An arginine projects from a loop of the HicB family protein of Acaryochloris marina, just ahead of a strand whose backbone is available for pairing. This protein is the target of an 86-residue minibinder.

Target sequence: MKYKGYESVVEFDANDQIFFGRVLGIRDVIAFDGQTADELKQSFHNVIDDYLADCQQVGKDPSQSK

Starting binder: PAEFLKKEIYPKGGPPSYKIVFLDEVVEEIRKNYSNPEDIAILMILFAEEVKSSIQKMIFKQILKALVEDGLISEENRKEILSHLQ

A model of the two together, with the target as the first chain:
């Protein structure tokens, strides 16, 4: 999935019946999950928006994928 | 013991949930408190007992990768620590 220039990979955990993913190409861990495709997409968007806000709050330049 | 690491594996919300981990900060905190790779490996083996969900395991594995990249543990340490994941 892609959002605001960030790319992610997604896996499915059959035991927990959950999709989970992380952002690619950056050192920091940006991780998210969801029980449905719509929840997964929303949590991905939310974590990216929070990452950008957190970076601004602490004065860190946000990393970009790649 | 490992309380500062525990917060890094607990996502916000859930499910759906998410987590941001600034790995430079995690690595620096470990470096401040532990001076040799074997003590860090023991810390991470104990911490592995707290790791259960897929999102937690993914975060844990990325922390280990950063510890190897920054020279705090060896690849052999990483393999041993990973053998303790559930």
């Amino acid at each position: 999935m892609k959002y605001k220039g960030y790319e992610s990979v997604v896996e499915f955990d059959a035991n927990d019946q959950i999709f989970f993913g992380r952002v690619l190409g950056i050192r920091d861990v940006i991780a998210f999950d969801g029980q449905t495709a719509d929840e997964l997409k929303q949590s991905f968007h939310n974590v990216i928006d929070d990452y950008l806000a957190d970076c601004q709050q602490v004065g860190k330049d946000p990393s970009q994928s790649k | 013991p490992a309380e500062f690491l525990k917060k890094e594996i607990y996502p916000k919300g859930g499910p759906p949930s998410y987590k941001i981990v600034f790995l430079d900060e995690v690595v620096e905190e470990i470096r401040k408190n532990y001076s040799n790779p074997e003590d860090i490996a023991i810390l991470m083996i104990l911490f592995a007992e707290e790791v259960k969900s897929s999102i937690q395991k993914m975060i844990f594995k990325q922390i280990l990768k950063a510890l190897v990249e920054d020279g705090l543990i060896s690849e052999e340490n990483r393999k041993e620590i990973l053998s303790h994941l559930q």

Every structure and outcome described here is computed, and none rests on a binding measurement.

In the starting model, binder residues 17 to 21 form a strand that pairs with target Val29, Ala31 and Asp33. Binder Tyr18, Ile20 and Phe22 lean against the target helix bearing Val47, Asp50 and Tyr51. The binder's fourth helix crosses the target sheet near Phe20, while binder Asp24, Glu69 and Asp70 form salt bridges with the loop arginine, Arg27. Each candidate is made from, and compared with, the best design so far.

The first candidate, Y18I/I59L, underperforms the starting design in silico. Binder Tyr18 lies against target Phe32, Asn46 and Val47 and hydrogen-bonds to Asp50, whereas isoleucine only grazes target Ala31. Leucine shifts the contact at binder position 59 from target Ala31 to Val29. Losing the tyrosine's ring and hydroxyl seems the likelier cause, although the replacements are not separated.

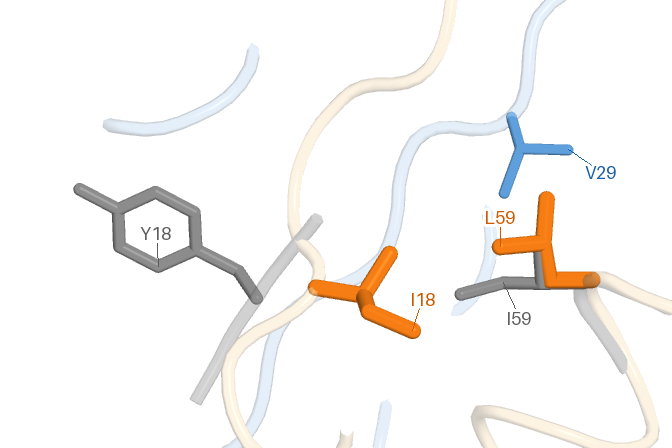
Y18I/I59L near target Val29, with the old binder laid onto the new pose, old side chains in gray, new ones in orange and target residues in blue. In every panel, a dashed line is a polar contact in that particular model; only those that persist from model to model count as bonds in the text.

With P15H/S17K/D24E, the binder underperforms by a wide margin. Lysine at 17 keeps the backbone pairing with target Asp33 but loses the serine's other hydrogen bonds to it. Histidine gives up the proline's contacts with target Ile18 and Gln35, and glutamate, despite retaining the charge at 24, scarcely meets target Arg27.

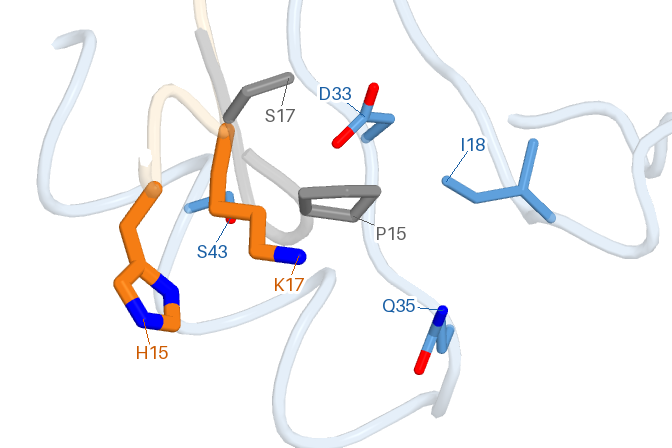
S17K and P15H beside target Ile18, Asp33, Gln35 and Ser43.

S54G/D70Q underperforms in silico. Glycine still hydrogen-bonds to target Asp13 through its backbone, but has no side chain to rest against target Phe20 as the serine does. Neutral glutamine cannot sustain the salt bridge from binder position 70 to target Arg27, and binder Leu23 also loses contacts with that loop.

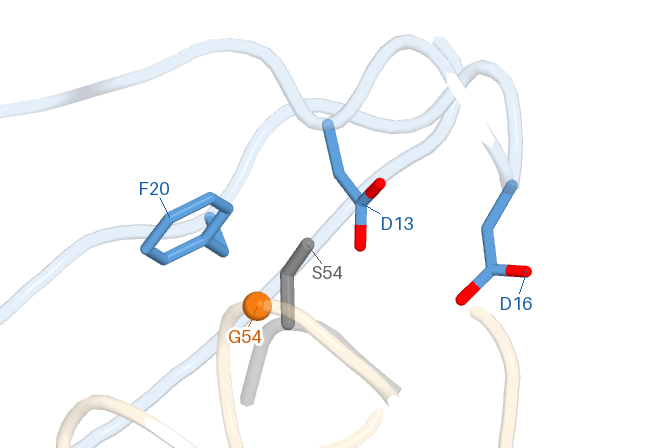
S54G with target Asp13, Asp16 and Phe20.

The candidate P15G/F22T/I55K falls far below the starting design. Binder Phe22 occupies a niche formed by target Asp28, Tyr51, Asp54, Cys55 and Lys60, which the small threonine largely vacates, and glycine loses the contacts of binder Pro15. Lysine at 55 gains a salt bridge to target Asp33, evidently not enough to rescue the combination.

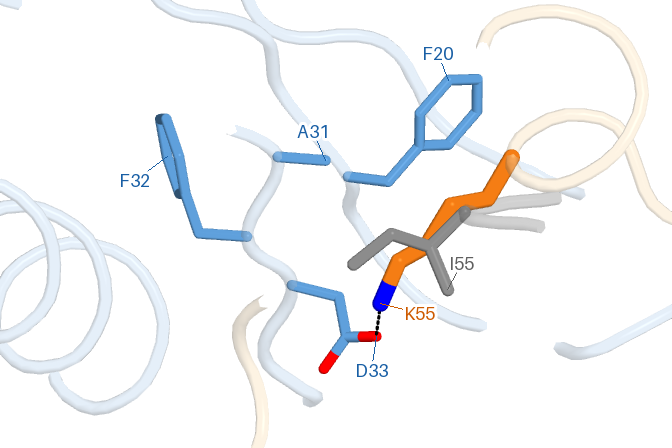
I55K among target Phe20, Ala31, Phe32 and Asp33.

P15Y/K19M/E69W underperforms in the prediction. Tyrosine at 15 hydrogen-bonds to the backbone of target Gln35 but leaves target Ile18, while methionine preserves the strand pairing with target Ala31. Tryptophan removes the salt bridge from position 69 to target Arg27, and that between binder Lys12 and target Asp50 also disappears, so poorer charge pairing may contribute.

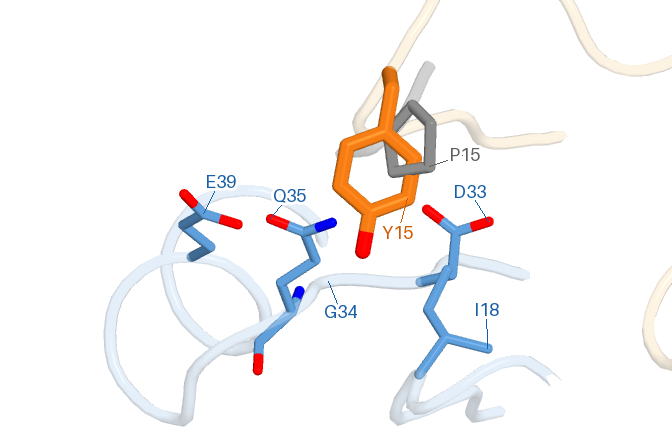
P15Y near target Ile18, Gln35 and Glu39.

E8Q/F22W outperforms the starting design in silico. Binder Trp22 meets the same target residues as the phenylalanine, including Tyr51, Cys55 and Lys60, and its larger ring plausibly fills the niche more fully. Binder position 8 has no steady target contact before or after, which points to the tryptophan without proving its role. Both replacements are carried forward.

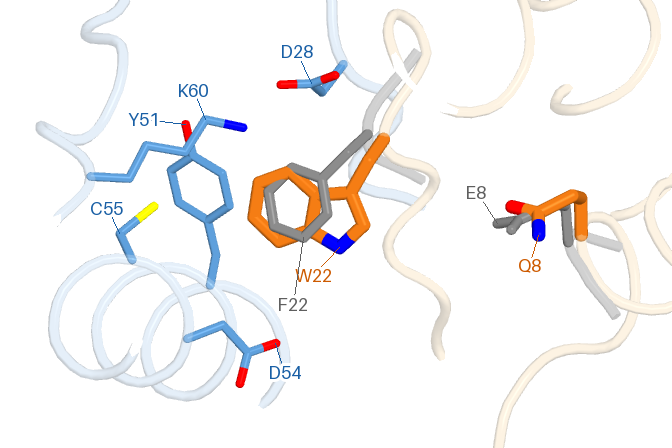
F22W and E8Q, with target Asp28, Tyr51, Asp54, Cys55 and Lys60.

Against this new best design, Y18S/A66D underperforms heavily. Serine at 18 still touches target Phe32 and Val47, but no longer reaches Asn46 or Asp50. Aspartate at 66 adds a salt bridge to target Arg27, which alanine only brushes. As with isoleucine at 18, the missing tyrosine is a reasonable suspect.

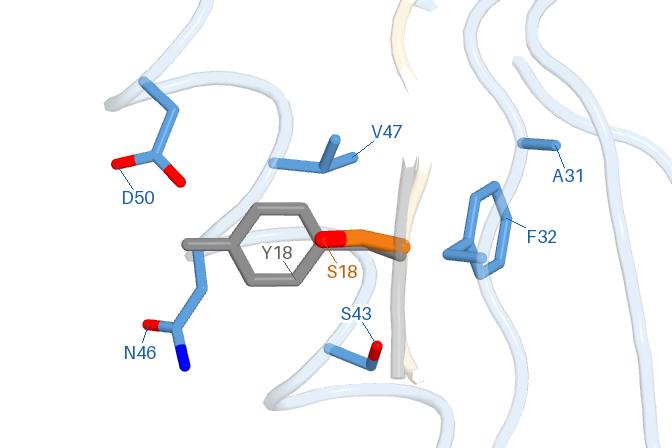
Y18S facing target Phe32, Asn46, Val47 and Asp50.

The pair L46E/M58Q outperforms the best design so far in silico. Binder Gln58 keeps the methionine's contacts with target Phe20 and Arg22, gives up Ala31, and hydrogen-bonds to the backbone of target Gly21. An amide may suit this spot because it can satisfy a polar backbone group while still lying along the surface. Binder position 46 stays out of steady contact, though an indirect contribution is possible. Both replacements are retained.

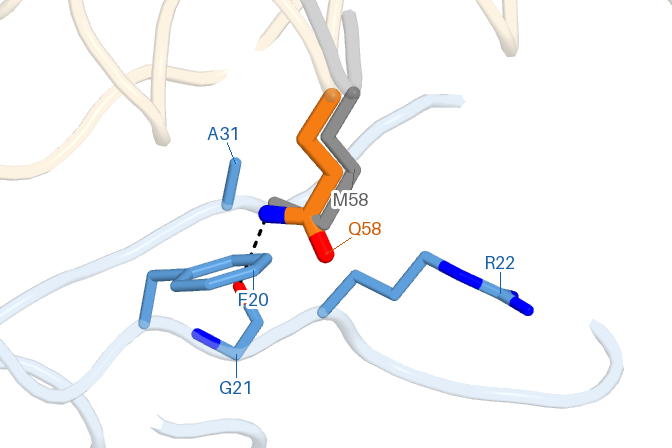
M58Q against target Phe20, Gly21, Arg22 and Ala31.

K12Y/Y18A/D70T underperforms the updated design. Tyrosine at 12 loses the lysine's salt bridge to target Asp50, and alanine at 18 loses the hydrogen bond to the same residue, though it stays against target Phe32 and Val47. Threonine at 70 abandons target Arg27. Any of these polar losses could matter.

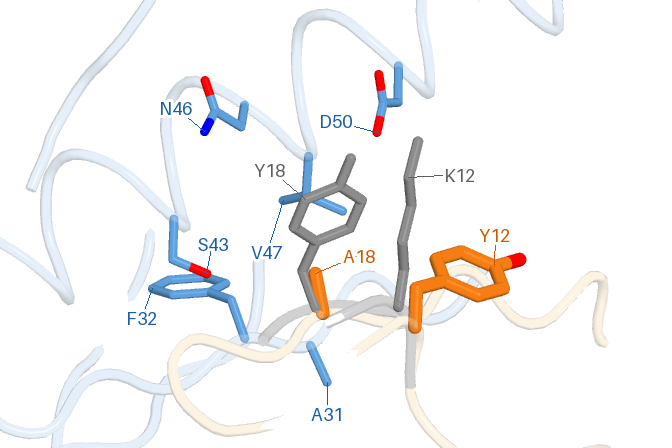
Y18A and K12Y, with target Phe32, Asn46, Val47 and Asp50.

Combining Q58M/A66W gives a candidate that underperforms in silico. Methionine regains target Ala31 but forfeits the hydrogen bond to Gly21. Tryptophan at 66 spreads over target Arg27, Asp28 and Val29 and hydrogen-bonds to the arginine's backbone, while binder Asp24 loses its salt bridge there. The added surface apparently does not repay these losses.

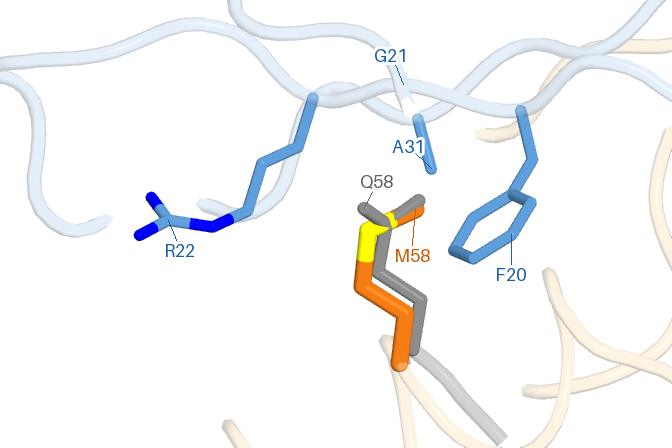
Q58M beside target Phe20, Gly21, Arg22 and Ala31.

For I20H/A66F, the prediction is a large decline. Binder Ile20 nestles against target Val47, Asp50 and Tyr51; histidine keeps Tyr51 but trades the others for target Ile30 and a hydrogen bond to Asp54. A polar ring may fit this largely hydrophobic site poorly. Phenylalanine at 66 gains contact with target Arg27 and Val29, and binder Gln58 loses its hydrogen bond, so the cause remains uncertain.

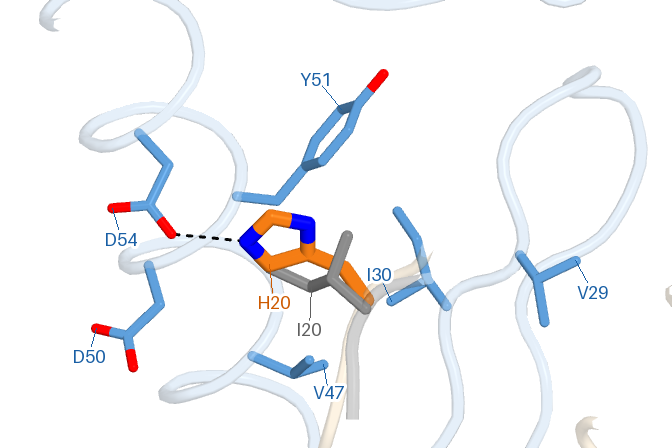
I20H among target Ile30, Val47, Asp50, Tyr51 and Asp54.

E49L/Q58M/A66W roughly matches the best design so far and is not kept. Methionine again loses the hydrogen bond to target Gly21, and tryptophan again bonds to the backbone of target Arg27. Only E49L distinguishes this candidate from Q58M/A66W, yet neither glutamate nor leucine at 49 steadily touches the target, so its apparent benefit is presumably indirect.

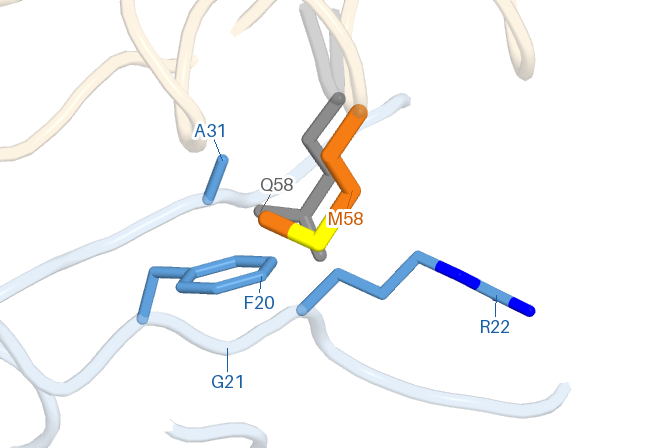
Q58M with target Phe20, Gly21, Arg22 and Ala31 drawn.

In silico, I20S/Q58K underperforms. Serine at 20 touches target Ile30 and Tyr51 but, like histidine, loses Val47 and Asp50. Lysine at 58 exchanges the hydrogen bond to target Gly21 for a salt bridge to target Asp13, and binder Glu25 comes near both target Lys60 and the like-charged Asp28. The new ion pairs seem a poor substitute for the earlier fit.

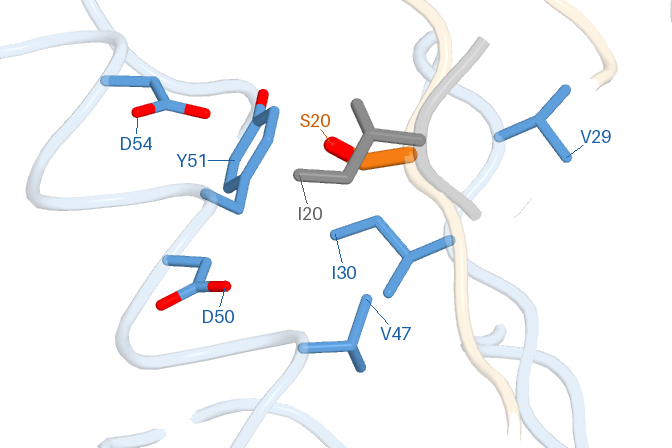
I20S near target Ile30, Val47, Asp50 and Tyr51.

The candidate I20L/Q62M underperforms by a large margin. Leucine keeps the isoleucine's partners and adds target Ile30, while methionine at 62 retains target Val29 but leaves Arg22. Binder Trp22 also slips from target Asp54. Altered branching at 20 or the lost amide at 62 may matter, but these modest contact changes do not explain the size of the drop.

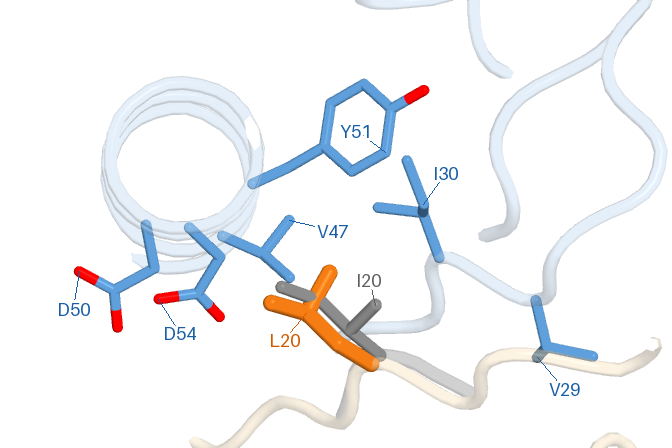
I20L against target Ile30, Val47, Asp50 and Tyr51.

K19L/A66T greatly underperforms in silico. Leucine maintains the backbone pairing with target Ala31, and threonine, like alanine, hardly reaches target Arg27, so the replaced residues' own contacts offer no explanation. Elsewhere, binder Gln58 loses its hydrogen bond to target Gly21 and binder Glu69 its salt bridge to Arg27, suggesting an indirect effect.

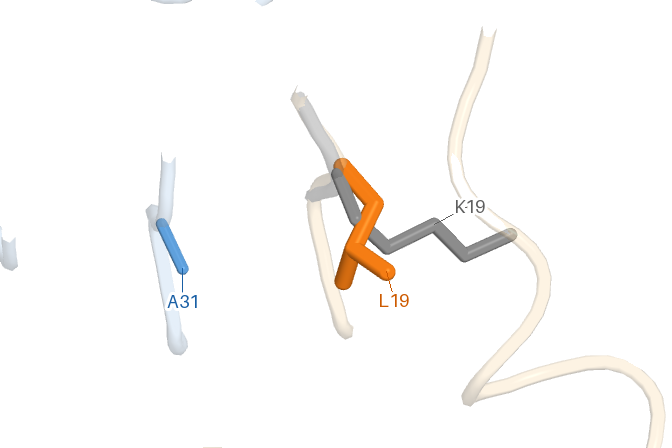
K19L opposite target Ala31.

With D24H/Q62H, the design underperforms. Histidine at 24 loses the salt bridge to target Arg27, as expected of a mostly neutral side chain, and binder Glu69 loses its own as well. Histidine at 62 keeps the glutamine's contacts with target Arg22 and Val29 and adds a hydrogen bond to Arg22, which may be too little to compensate.

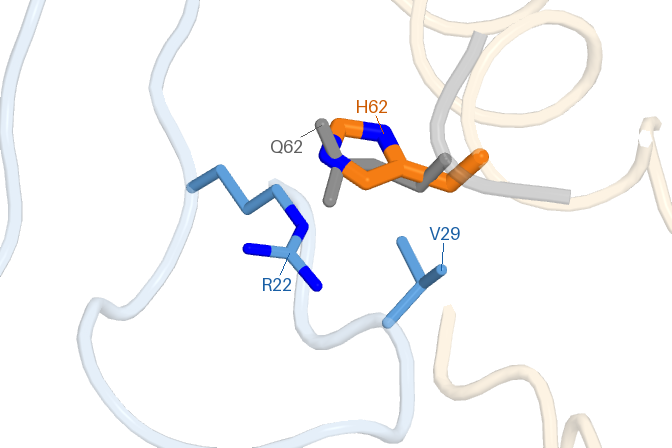
Q62H with target Arg22 and Val29.

S54H/Q62W underperforms the best design so far. Both larger side chains keep the old partners and extend their reach, histidine to target Ile18 and tryptophan to target Ala31. Binder Gln58, lying between them on the helix, loses target Arg22 and its hydrogen bond to Gly21. Bulk on either side may displace it.

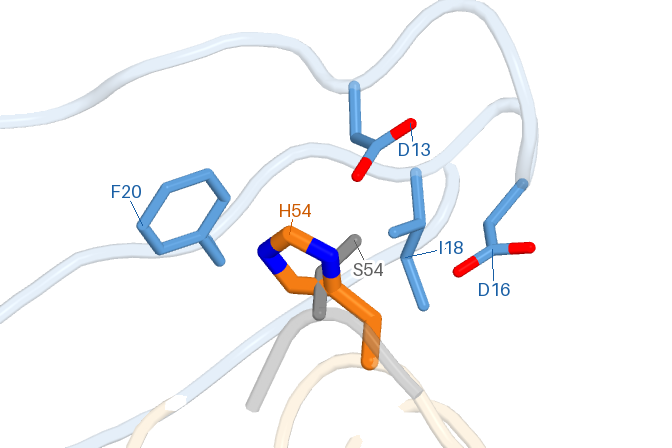
S54H among target Asp13, Asp16, Ile18 and Phe20.

The combination S17M/A66N/D70L underperforms severely in silico. Methionine at 17, like lysine earlier, retains only the backbone pairing with target Asp33. Leucine at 70 removes a salt bridge to target Arg27, although asparagine at 66 bonds to that residue's backbone. Binder Tyr10 gains contacts while binder Lys12 and Pro15 lose theirs, suggesting a rearrangement ahead of the strand.

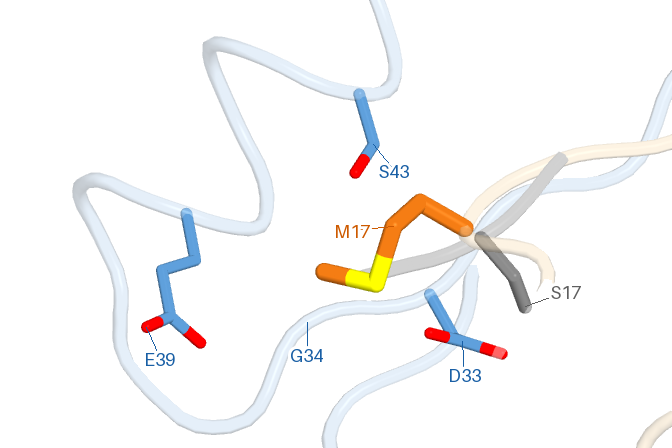
S17M near target Asp33, Gly34, Glu39 and Ser43.

A2P/N33R/A66W outperforms the best design so far in silico. Where alanine makes only glancing contact, binder Trp66 rests against target Arg27 and hydrogen-bonds to its backbone. Binder Glu69 loses its salt bridge, but binder Asp24 and Asp70 keep theirs, and Gln58 keeps its hydrogen bond to target Gly21, which both earlier Trp66 candidates lack. Binder positions 2 and 33 make no steady target contact, but their contribution cannot be excluded. All three replacements are kept.

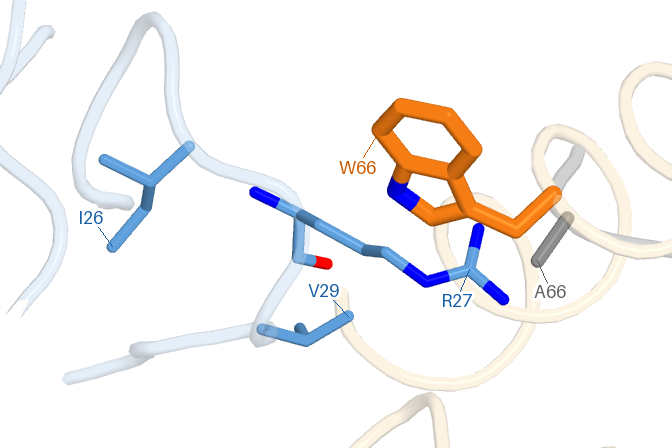
A66W beside target Ile26, Arg27 and Val29.

This candidate is the overall best, carrying A2P/E8Q/F22W/N33R/L46E/M58Q/A66W. It far outperforms the starting design in silico, and its interface is predicted with confidence.

Final binder: PPEFLKKQIYPKGGPPSYKIVWLDEVVEEIRKRYSNPEDIAILMIEFAEEVKSSIQKQIFKQILKWLVEDGLISEENRKEILSHLQ

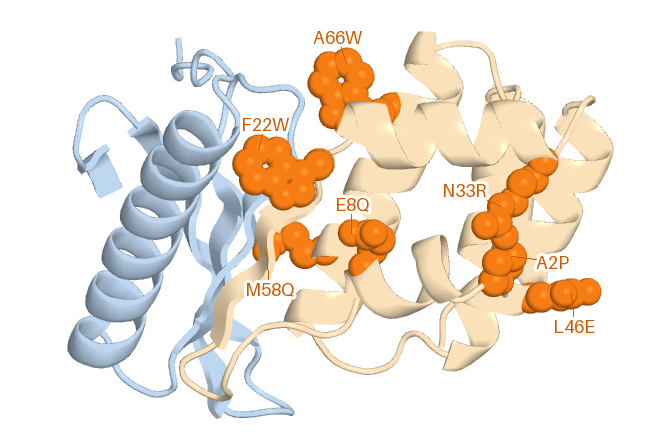
The whole final complex, with the target in pale blue, the binder in pale orange and side chains that differ from the start as orange spheres.

The predictions favor a binder that pairs a strand with target Val29, Ala31 and Asp33 and supports it with closely fitted side chains. These are a small hydroxyl at binder position 17 for target Asp33, a tyrosine at 18 spanning target Phe32 and Asp50, an isoleucine at 20 against target Val47 and Tyr51, and a large aromatic ring at 22, preferably tryptophan. On the binder's fourth helix, they favor serine at 54, glutamine at 58 to reach the backbone of target Gly21, and glutamine at 62. Target Arg27 is best served by acidic residues at binder positions 24 and 70, with tryptophan at 66 in the company of Gln58.

The predictions disfavor shrinking binder positions 18 or 22, lengthening 17, exchanging Ile20 even for leucine, making Lys19 hydrophobic, removing the acids at 24 and 70, or crowding Gln58 with bulky neighbors. Because every candidate combines replacements, these preferences are inferences about individual positions. Across the candidates, a new salt bridge or a broader contact seldom improves the computed outcome when the established contacts of the strand or of Gln58 are lost along the way.